Reshaping a minibinder against prefoldin subunit alpha

The target is prefoldin subunit alpha from a Nitrososphaeria archaeon.

Target sequence: MVLSELGVKVTQEDVQRALLELNIIEQLLRELQAQLIAIDSSIADHERAVELINEMVKSPEAMNVLVPIGGISMVEATITVKDRLRIGIGQDIFIEAPIERCREILDKRLQGLRSTRDRLVENIQNSTQRAEALRRFLTAVERALERQRAPKSEG

Starting binder sequence: MSEEEQTEIAKVIVRIAKLFAREGDPNNEEIIKAAIRFLQEILSNLPDSEEVKKLKKELQELINS

Every structure described here, and every gain, loss or lack of change in binding, is a computational estimate rather than a measurement.

The first candidate is L19M/A35V, and its predicted engagement with the target is greatly reduced relative to the starting design. In that design, the binder's Leu19, on its first helix, rests against the target's Leu145, Glu146 and Arg149, while Ala35, on its second helix, just grazes the target's own Leu19. The double mutant has no reliable modelled pose, so there are no new contacts to inspect. Methionine is more flexible than leucine, and valine is bulkier than alanine and less comfortable in a helix, so either could be responsible. The starting design remains the current lead.

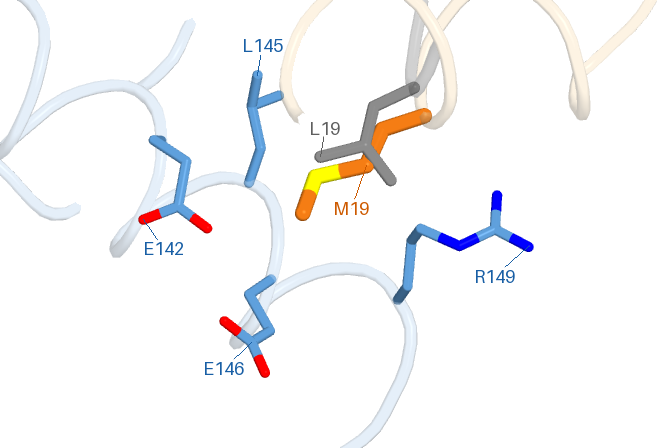
L19M beside the target's Glu142, Leu145, Glu146 and Arg149, with the old side chain in gray, the new one in orange and target residues in blue. The close-ups each come from a single predicted structure, whose polar contacts are dashed; only those that persist from model to model count as bonds in the text.

When A35V/N45K is applied, the predicted hold on the target weakens sharply, and again the binder cannot be placed with confidence. The binder's Asn45 normally lies against the target's Arg30, so a lysine there could bring two positive charges together. The mutation shared with the previous candidate, though, is A35V, which suggests that position 35 has little room for a branched side chain. That is only a suspicion, since the valine has a partner mutation both times. Neither change is kept.

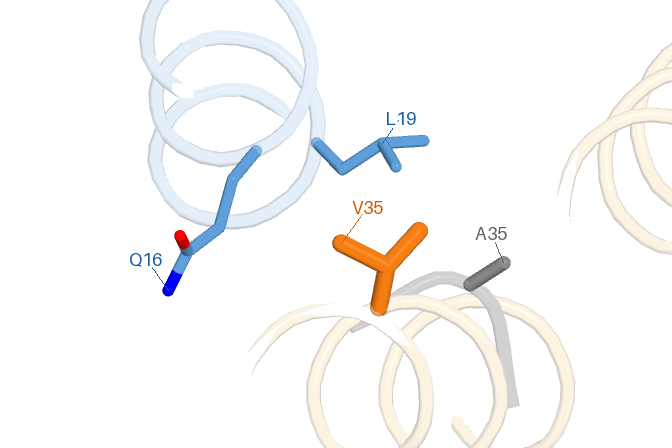
A35V near the target's Gln16 and Leu19, with the variant laid onto the earlier design's pose.

If we introduce L19I alone, we see tighter predicted binding. The binder's Ile19 meets the same target residues as the leucine did, Leu145, Glu146 and Arg149, so the contacts themselves do not explain the gain. Isoleucine is similarly hydrophobic but branches closer to the backbone, and it may fit more snugly against the target's leucine and the aliphatic stems of the two charged residues. This candidate becomes the current lead, and Ile19 is carried forward.

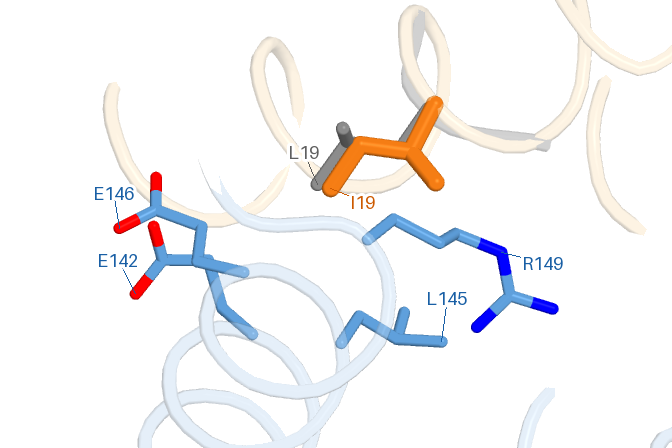
L19I with the target's Glu142, Leu145, Glu146 and Arg149.

The predicted affinity of V12A/N27A sinks far below that of the current lead. The binder's Val12, on the first helix, sits against the target's Glu142, and alanine still reaches that residue. On the second helix, position 27 only brushes the target's Gln12, whether it is asparagine or alanine. The binder's Arg15 even gains a salt bridge to the target's Glu142. Little of this accounts for so large a drop. Lost hydrophobic bulk at position 12 is a plausible contributor, but the pair does not let us divide the blame, and both mutations are dropped.

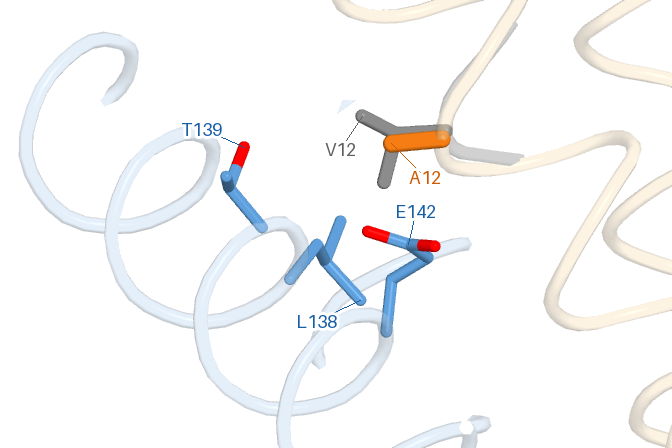
V12A with the target's Leu138, Thr139 and Glu142.

Applied to the current lead, E30V/F38V is predicted to be neutral for binding. Both positions are on the binder's second helix. Val30 settles against the target's Gln16, which the glutamate hardly reached, and Val38 keeps the contacts that phenylalanine made with the target's Leu22 and Asn23. Nearby, the binder's Gln6 gains a hydrogen bond to the target's Glu26 as the binder's Met1 loses touch with it. A large aromatic ring seems dispensable at position 38, although gains and losses could be cancelling. The lead is unchanged.

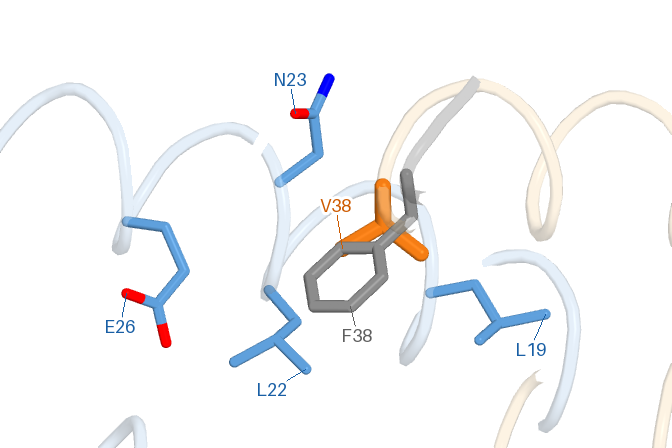
F38V with the target's Leu19, Leu22, Asn23 and Glu26.

With D25H/E41A in place, the binder appears in the prediction to match the current lead. Its Asp25, in the loop between the first and second helices, only skims the target's Gln12, and histidine finds no lasting partner. The second-helix mutation looks more drastic: Glu41 forms a salt bridge with the target's Arg30, whereas Ala41 retains just a faint contact with the target's Asn23. The binder's Glu23 also loses its salt bridge to the target's Arg149, and the binder's Arg22 comes close to that like charge. These ion pairs may be worth little, as is common where water competes for the charges. Neither mutation is adopted.

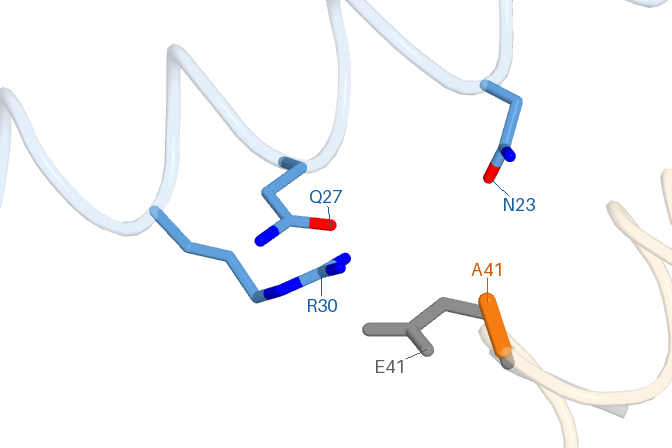
E41A with the target's Asn23, Gln27 and Arg30.

The predicted effect of F38H/E41S is improved engagement relative to the current lead. The binder's His38 preserves the phenylalanine's packing with the target's Leu22 and Asn23, and adds hydrogen bonds to the target's Glu26 and the backbone of its Leu19. Ser41 exchanges the salt bridge for hydrogen bonds to the target's Asn23 and Arg30, while the binder's Met1 slips away from the target's Glu26. This patch of the target mixes greasy and polar groups, so it probably suits a ring that can both pack and hydrogen bond, with a small hydroxyl one turn along the helix. We cannot credit either mutation separately. Both join Ile19 in the new current lead.

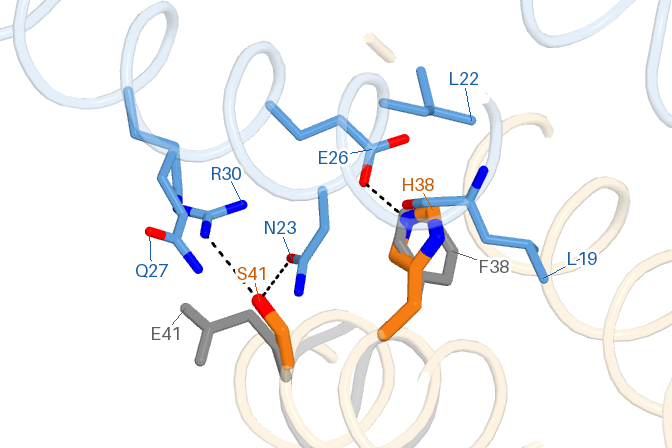
F38H/E41S with the target's Leu19, Leu22, Asn23, Glu26, Gln27 and Arg30.

When V12A is applied by itself, binding is expected to weaken. In this lead the binder's Val12 touches both Leu138 and Glu142 of the target, and alanine keeps only the glutamate. The salt bridge from the binder's Arg15 to the target's Glu142 appears again, and again fails to make up the difference. Valine's methyl groups probably supply hydrophobic packing that alanine is too short to provide. The drop is smaller than with V12A/N27A, but the lead has changed in between, so the gap cannot simply be assigned to N27A. Val12 stays.

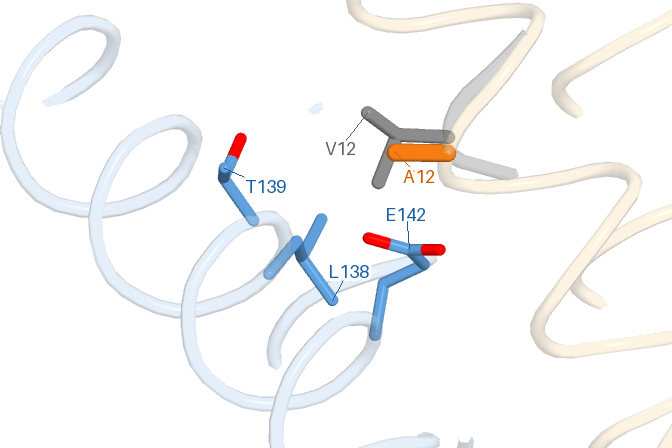
V12A with the target's Leu138, Thr139 and Glu142.

If we introduce I31A, we see much looser predicted binding. The binder's Ile31, early in the second helix, lies across the target's Gln12 and Gln16, and with alanine there the complex has no dependable pose. Because this is a single mutation, the loss belongs to position 31. Glutamines have polar tips but also methylene groups that a hydrophobic side chain can cover, and the isoleucine probably anchors this end of the helix that way. The lead keeps Ile31.

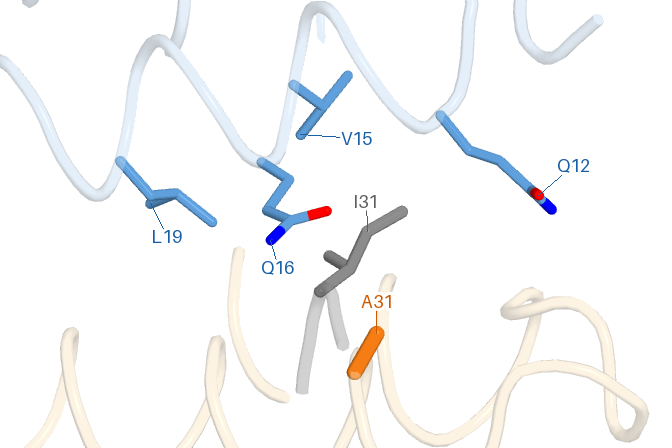
I31A near the target's Gln12, Val15, Gln16 and Leu19, with the variant laid onto the earlier design's pose.

The predicted affinity of N27K stays about level with that of the current lead. Like the asparagine it replaces, the binder's Lys27 makes only glancing contact with the target's Gln12. The position seems to lie at the rim of the interface, where a longer, charged side chain can extend into solvent. The mutation is not carried forward.

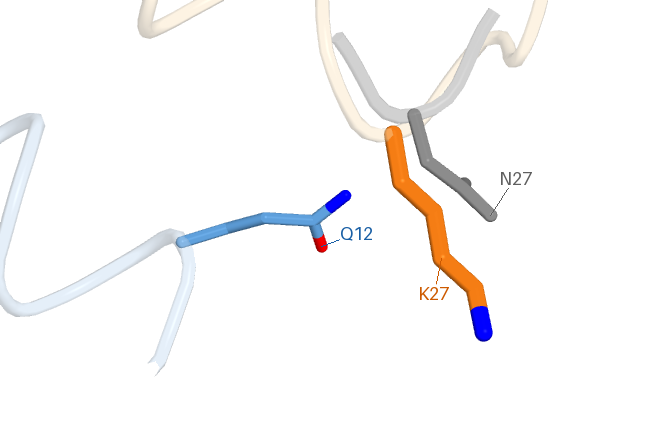
N27K with the target's Gln12.

Applied to the current lead, Q6M/E23Q is predicted to leave binding much as it is. Near the start of the binder's first helix, Gln6 has no consistent partner, while Met6 reaches the target's Glu26. At the other end of that helix, Glu23 lies along the target's Arg149 and forms a salt bridge with it. Gln23 gives up both interactions, and the binder's Arg22 moves near that same arginine. The new methionine contact could be offsetting the lost ion pair, or neither may matter much. The lead stands.

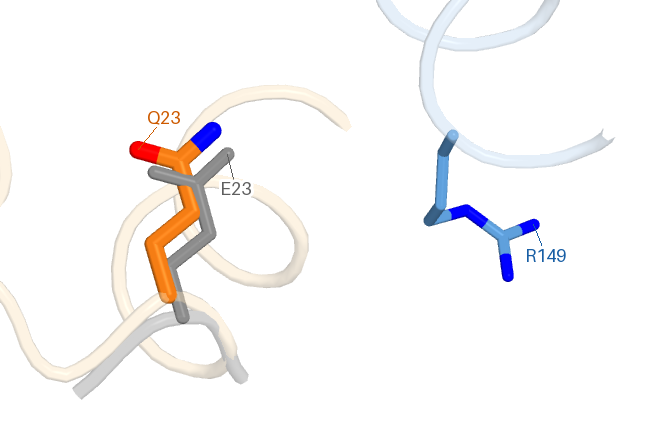
E23Q with the target's Arg149.

With R37A in place, the binder is predicted to do about as well as the current lead. Its Arg37, on the second helix, is only in marginal contact with the target's Leu20 and Asn23, and alanine keeps a trace of the Asn23 contact. The binder's Ile31 also picks up the target's Val15, with no evident benefit. Although Arg37 is next to His38 in sequence, its long, charged side chain seems to add little. The mutation is set aside.

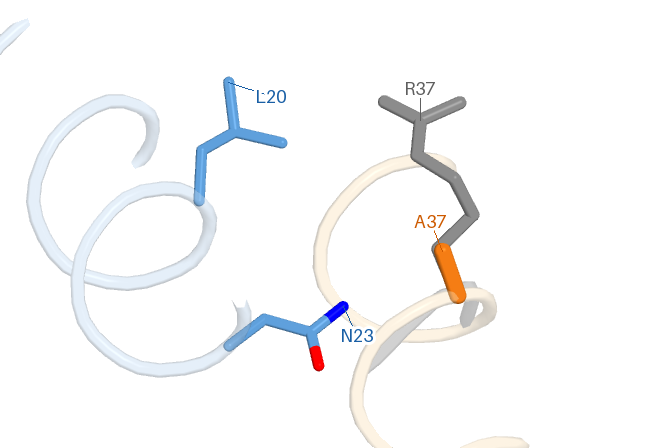
R37A with the target's Leu20 and Asn23.

The predicted effect of E30G on target engagement is negligible. Glutamate and glycine at the binder's position 30 both lie at the very edge of contact with the target's Gln16, and the binder's Ile31 again gains the target's Val15. Glycine usually costs a helix some stability, yet no penalty shows in the modelled binding. The side chain here appears expendable, and the lead stays as it is.

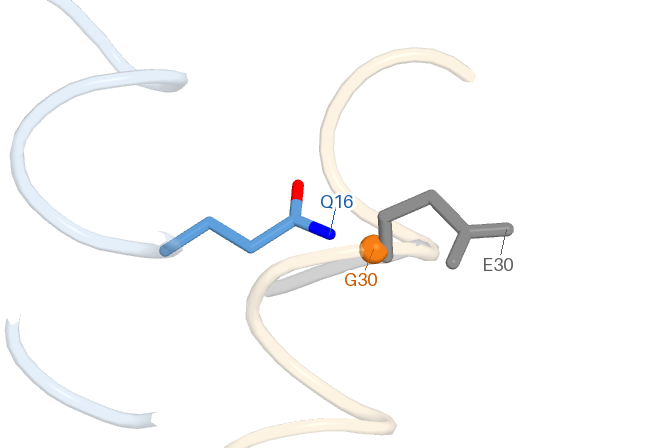
E30G with the target's Gln16.

When N27K/I31A is applied, the association with the target is expected to weaken severely. No trustworthy pose emerges, so we cannot say what replaces the binder's Ile31 against the target's Gln12 and Gln16, or Asn27 at the fringe of Gln12. Here, though, we have both single mutants for comparison: N27K is neutral, and I31A alone produces a similar collapse. Losing the isoleucine is therefore the likely cause, and the lysine does not rescue it. The pair is discarded.

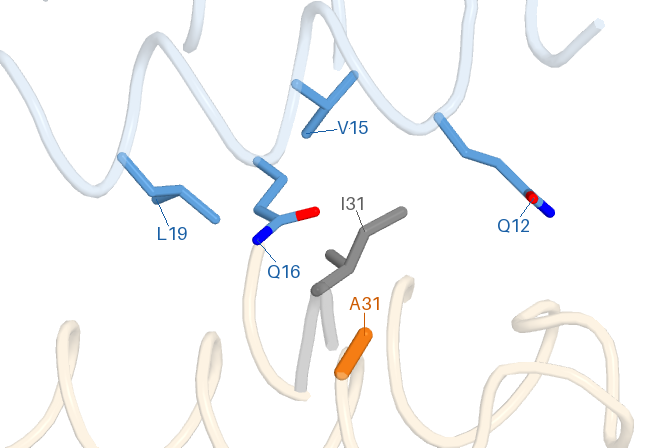
I31A near the target's Gln12, Val15, Gln16 and Leu19, with the double mutant laid onto the earlier design's pose.

If we introduce I31Y/R37D, the predicted binding is far looser. The binder's Tyr31 keeps the target's Gln16 but loses Gln12, and Asp37 lacks even the arginine's light contacts. The disturbance runs along the binder's second helix: Ala34 leaves the target's Leu19, His38 loses its hydrogen bond to that residue's backbone, and Ser41 loses its bond to the target's Asn23. A bulky tyrosine may be levering the helix out of position, which, together with I31A, would mean that position 31 needs a side chain of the right size. However, tolerance of alanine at position 37 does not clear aspartate, which is negatively charged and a poor helix former. Neither mutation is retained.

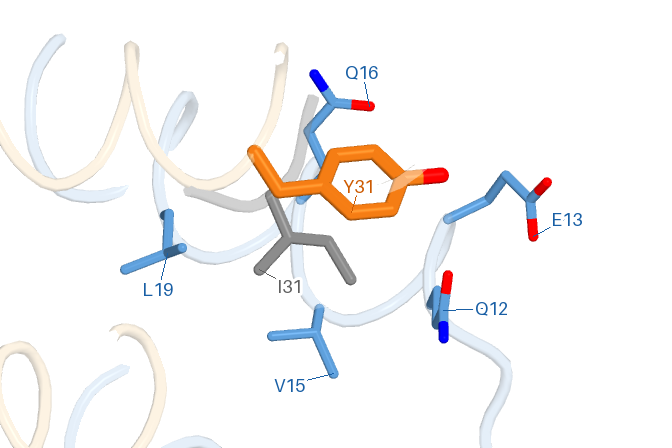
I31Y with the target's Gln12, Glu13, Val15, Gln16 and Leu19.

The predicted affinity of I16L/H38L falls well below that of the current lead, a large loss. The binder's Ile16, in the middle of the first helix, contacts the target's Leu138, Glu142 and Leu145, and leucine trades Leu145 for Val141. On the same helix, Val12 loses the target's Leu138, Glu23 loses its salt bridge to the target's Arg149, and Arg22 approaches that arginine. The binder's Leu38 fits against the target's Leu19, Leu22 and Asn23 but cannot make the histidine's hydrogen bonds. Since phenylalanine and valine are both accommodated at position 38 in earlier designs, altered packing at position 16 may well contribute, though the two effects cannot be separated. The lead keeps Ile16 and His38.

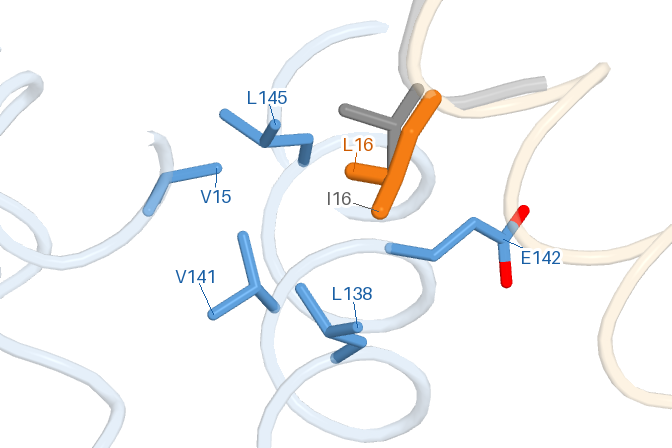
I16L with the target's Val15, Leu138, Val141, Glu142 and Leu145.

Applied alone, E23Q is predicted to be neutral for binding. The binder's Gln23 again gives up the packing and salt bridge with the target's Arg149, and now just brushes the target's Met1. The binder's Arg22 once more sits close to the target's Arg149. With no Q6M present to compensate, this is better evidence that the ion pair contributes little. The lead is unchanged.

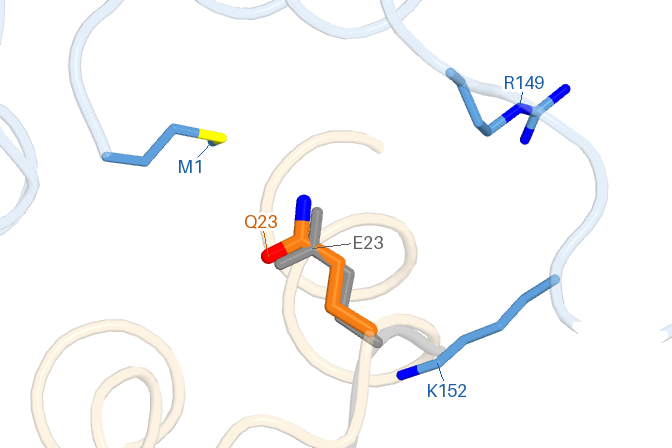
E23Q with the target's Met1, Arg149 and Lys152.

With R22A in place, the binder appears to equal the current lead in predicted binding. Neither arginine nor alanine at this position, near the end of the first helix, holds a steady contact with the target. Removing a positive charge that can stray toward the target's Arg149 brings no detectable reward, and the salt bridge from the binder's Glu23 to Arg149 disappears without an apparent cost. The mutation is not taken up.

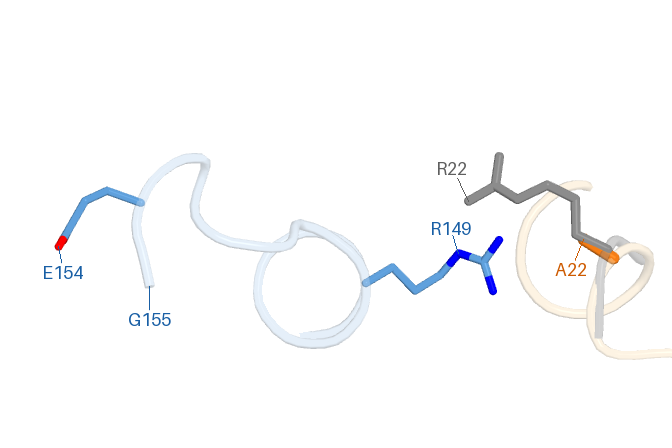
R22A with the target's Arg149, Glu154 and Gly155.

With E30K, predicted target engagement is comparable to that of the current lead. The binder's Lys30 lies against the target's Gln16 more fully than the glutamate does, but neither that contact nor the reversed charge makes a noticeable difference. This agrees with the glycine and valine candidates in marking position 30 as permissive, and the lead keeps Glu30.

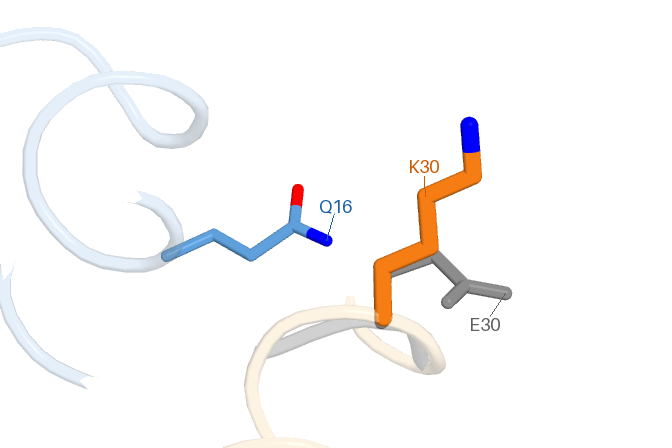
E30K with the target's Gln16.

The best design overall is therefore L19I/F38H/E41S, which has a confidently modelled interface and is predicted to bind better than the starting design.

Final binder sequence: MSEEEQTEIAKVIVRIAKIFAREGDPNNEEIIKAAIRHLQSILSNLPDSEEVKKLKKELQELINS

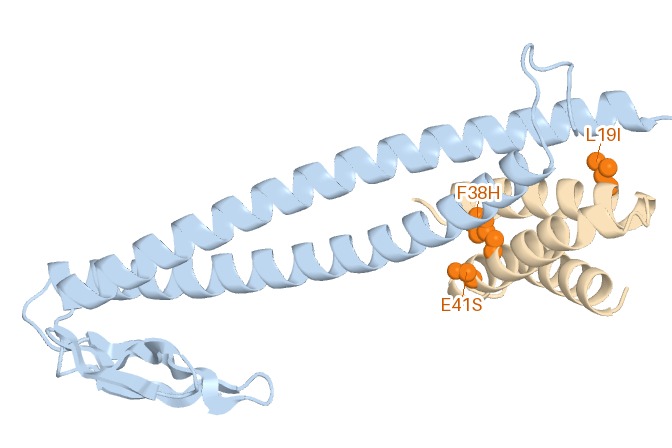
The whole final complex, with the target in pale blue, the binder in pale orange and the side chains that differ from the start as orange spheres.

For this target, the predictions favor well-fitted, branched hydrophobic side chains on both contacting helices of the binder. On the first, Val12, Ile16 and Ile19 cover the target surface formed by Leu138, Glu142, Leu145, Glu146 and Arg149. Valine does better than alanine at position 12, and isoleucine better than leucine at position 19, while the case for Ile16 rests on a double mutant. On the second helix, they strongly favor keeping Ile31 against the target's Gln12 and Gln16. Further along, they favor His38 and Ser41 as a pair, combining ring packing with hydrogen bonds around the target's Leu19, Asn23, Glu26 and Arg30.

The clearest thing to avoid is cutting the binder's position 31 or 12 back to alanine. Valine at 35, tyrosine at 31 with aspartate at 37, and leucine at both 16 and 38 also warrant caution, though each is seen only in combination. The binder's positions 22, 23, 27 and 30 tolerate the changes tried singly, as does 37 with alanine, and the salt bridge to the target's Arg149 looks optional. Overall, the predictions favor close packing and well-placed hydrogen bonds over adjusting charges at the rim.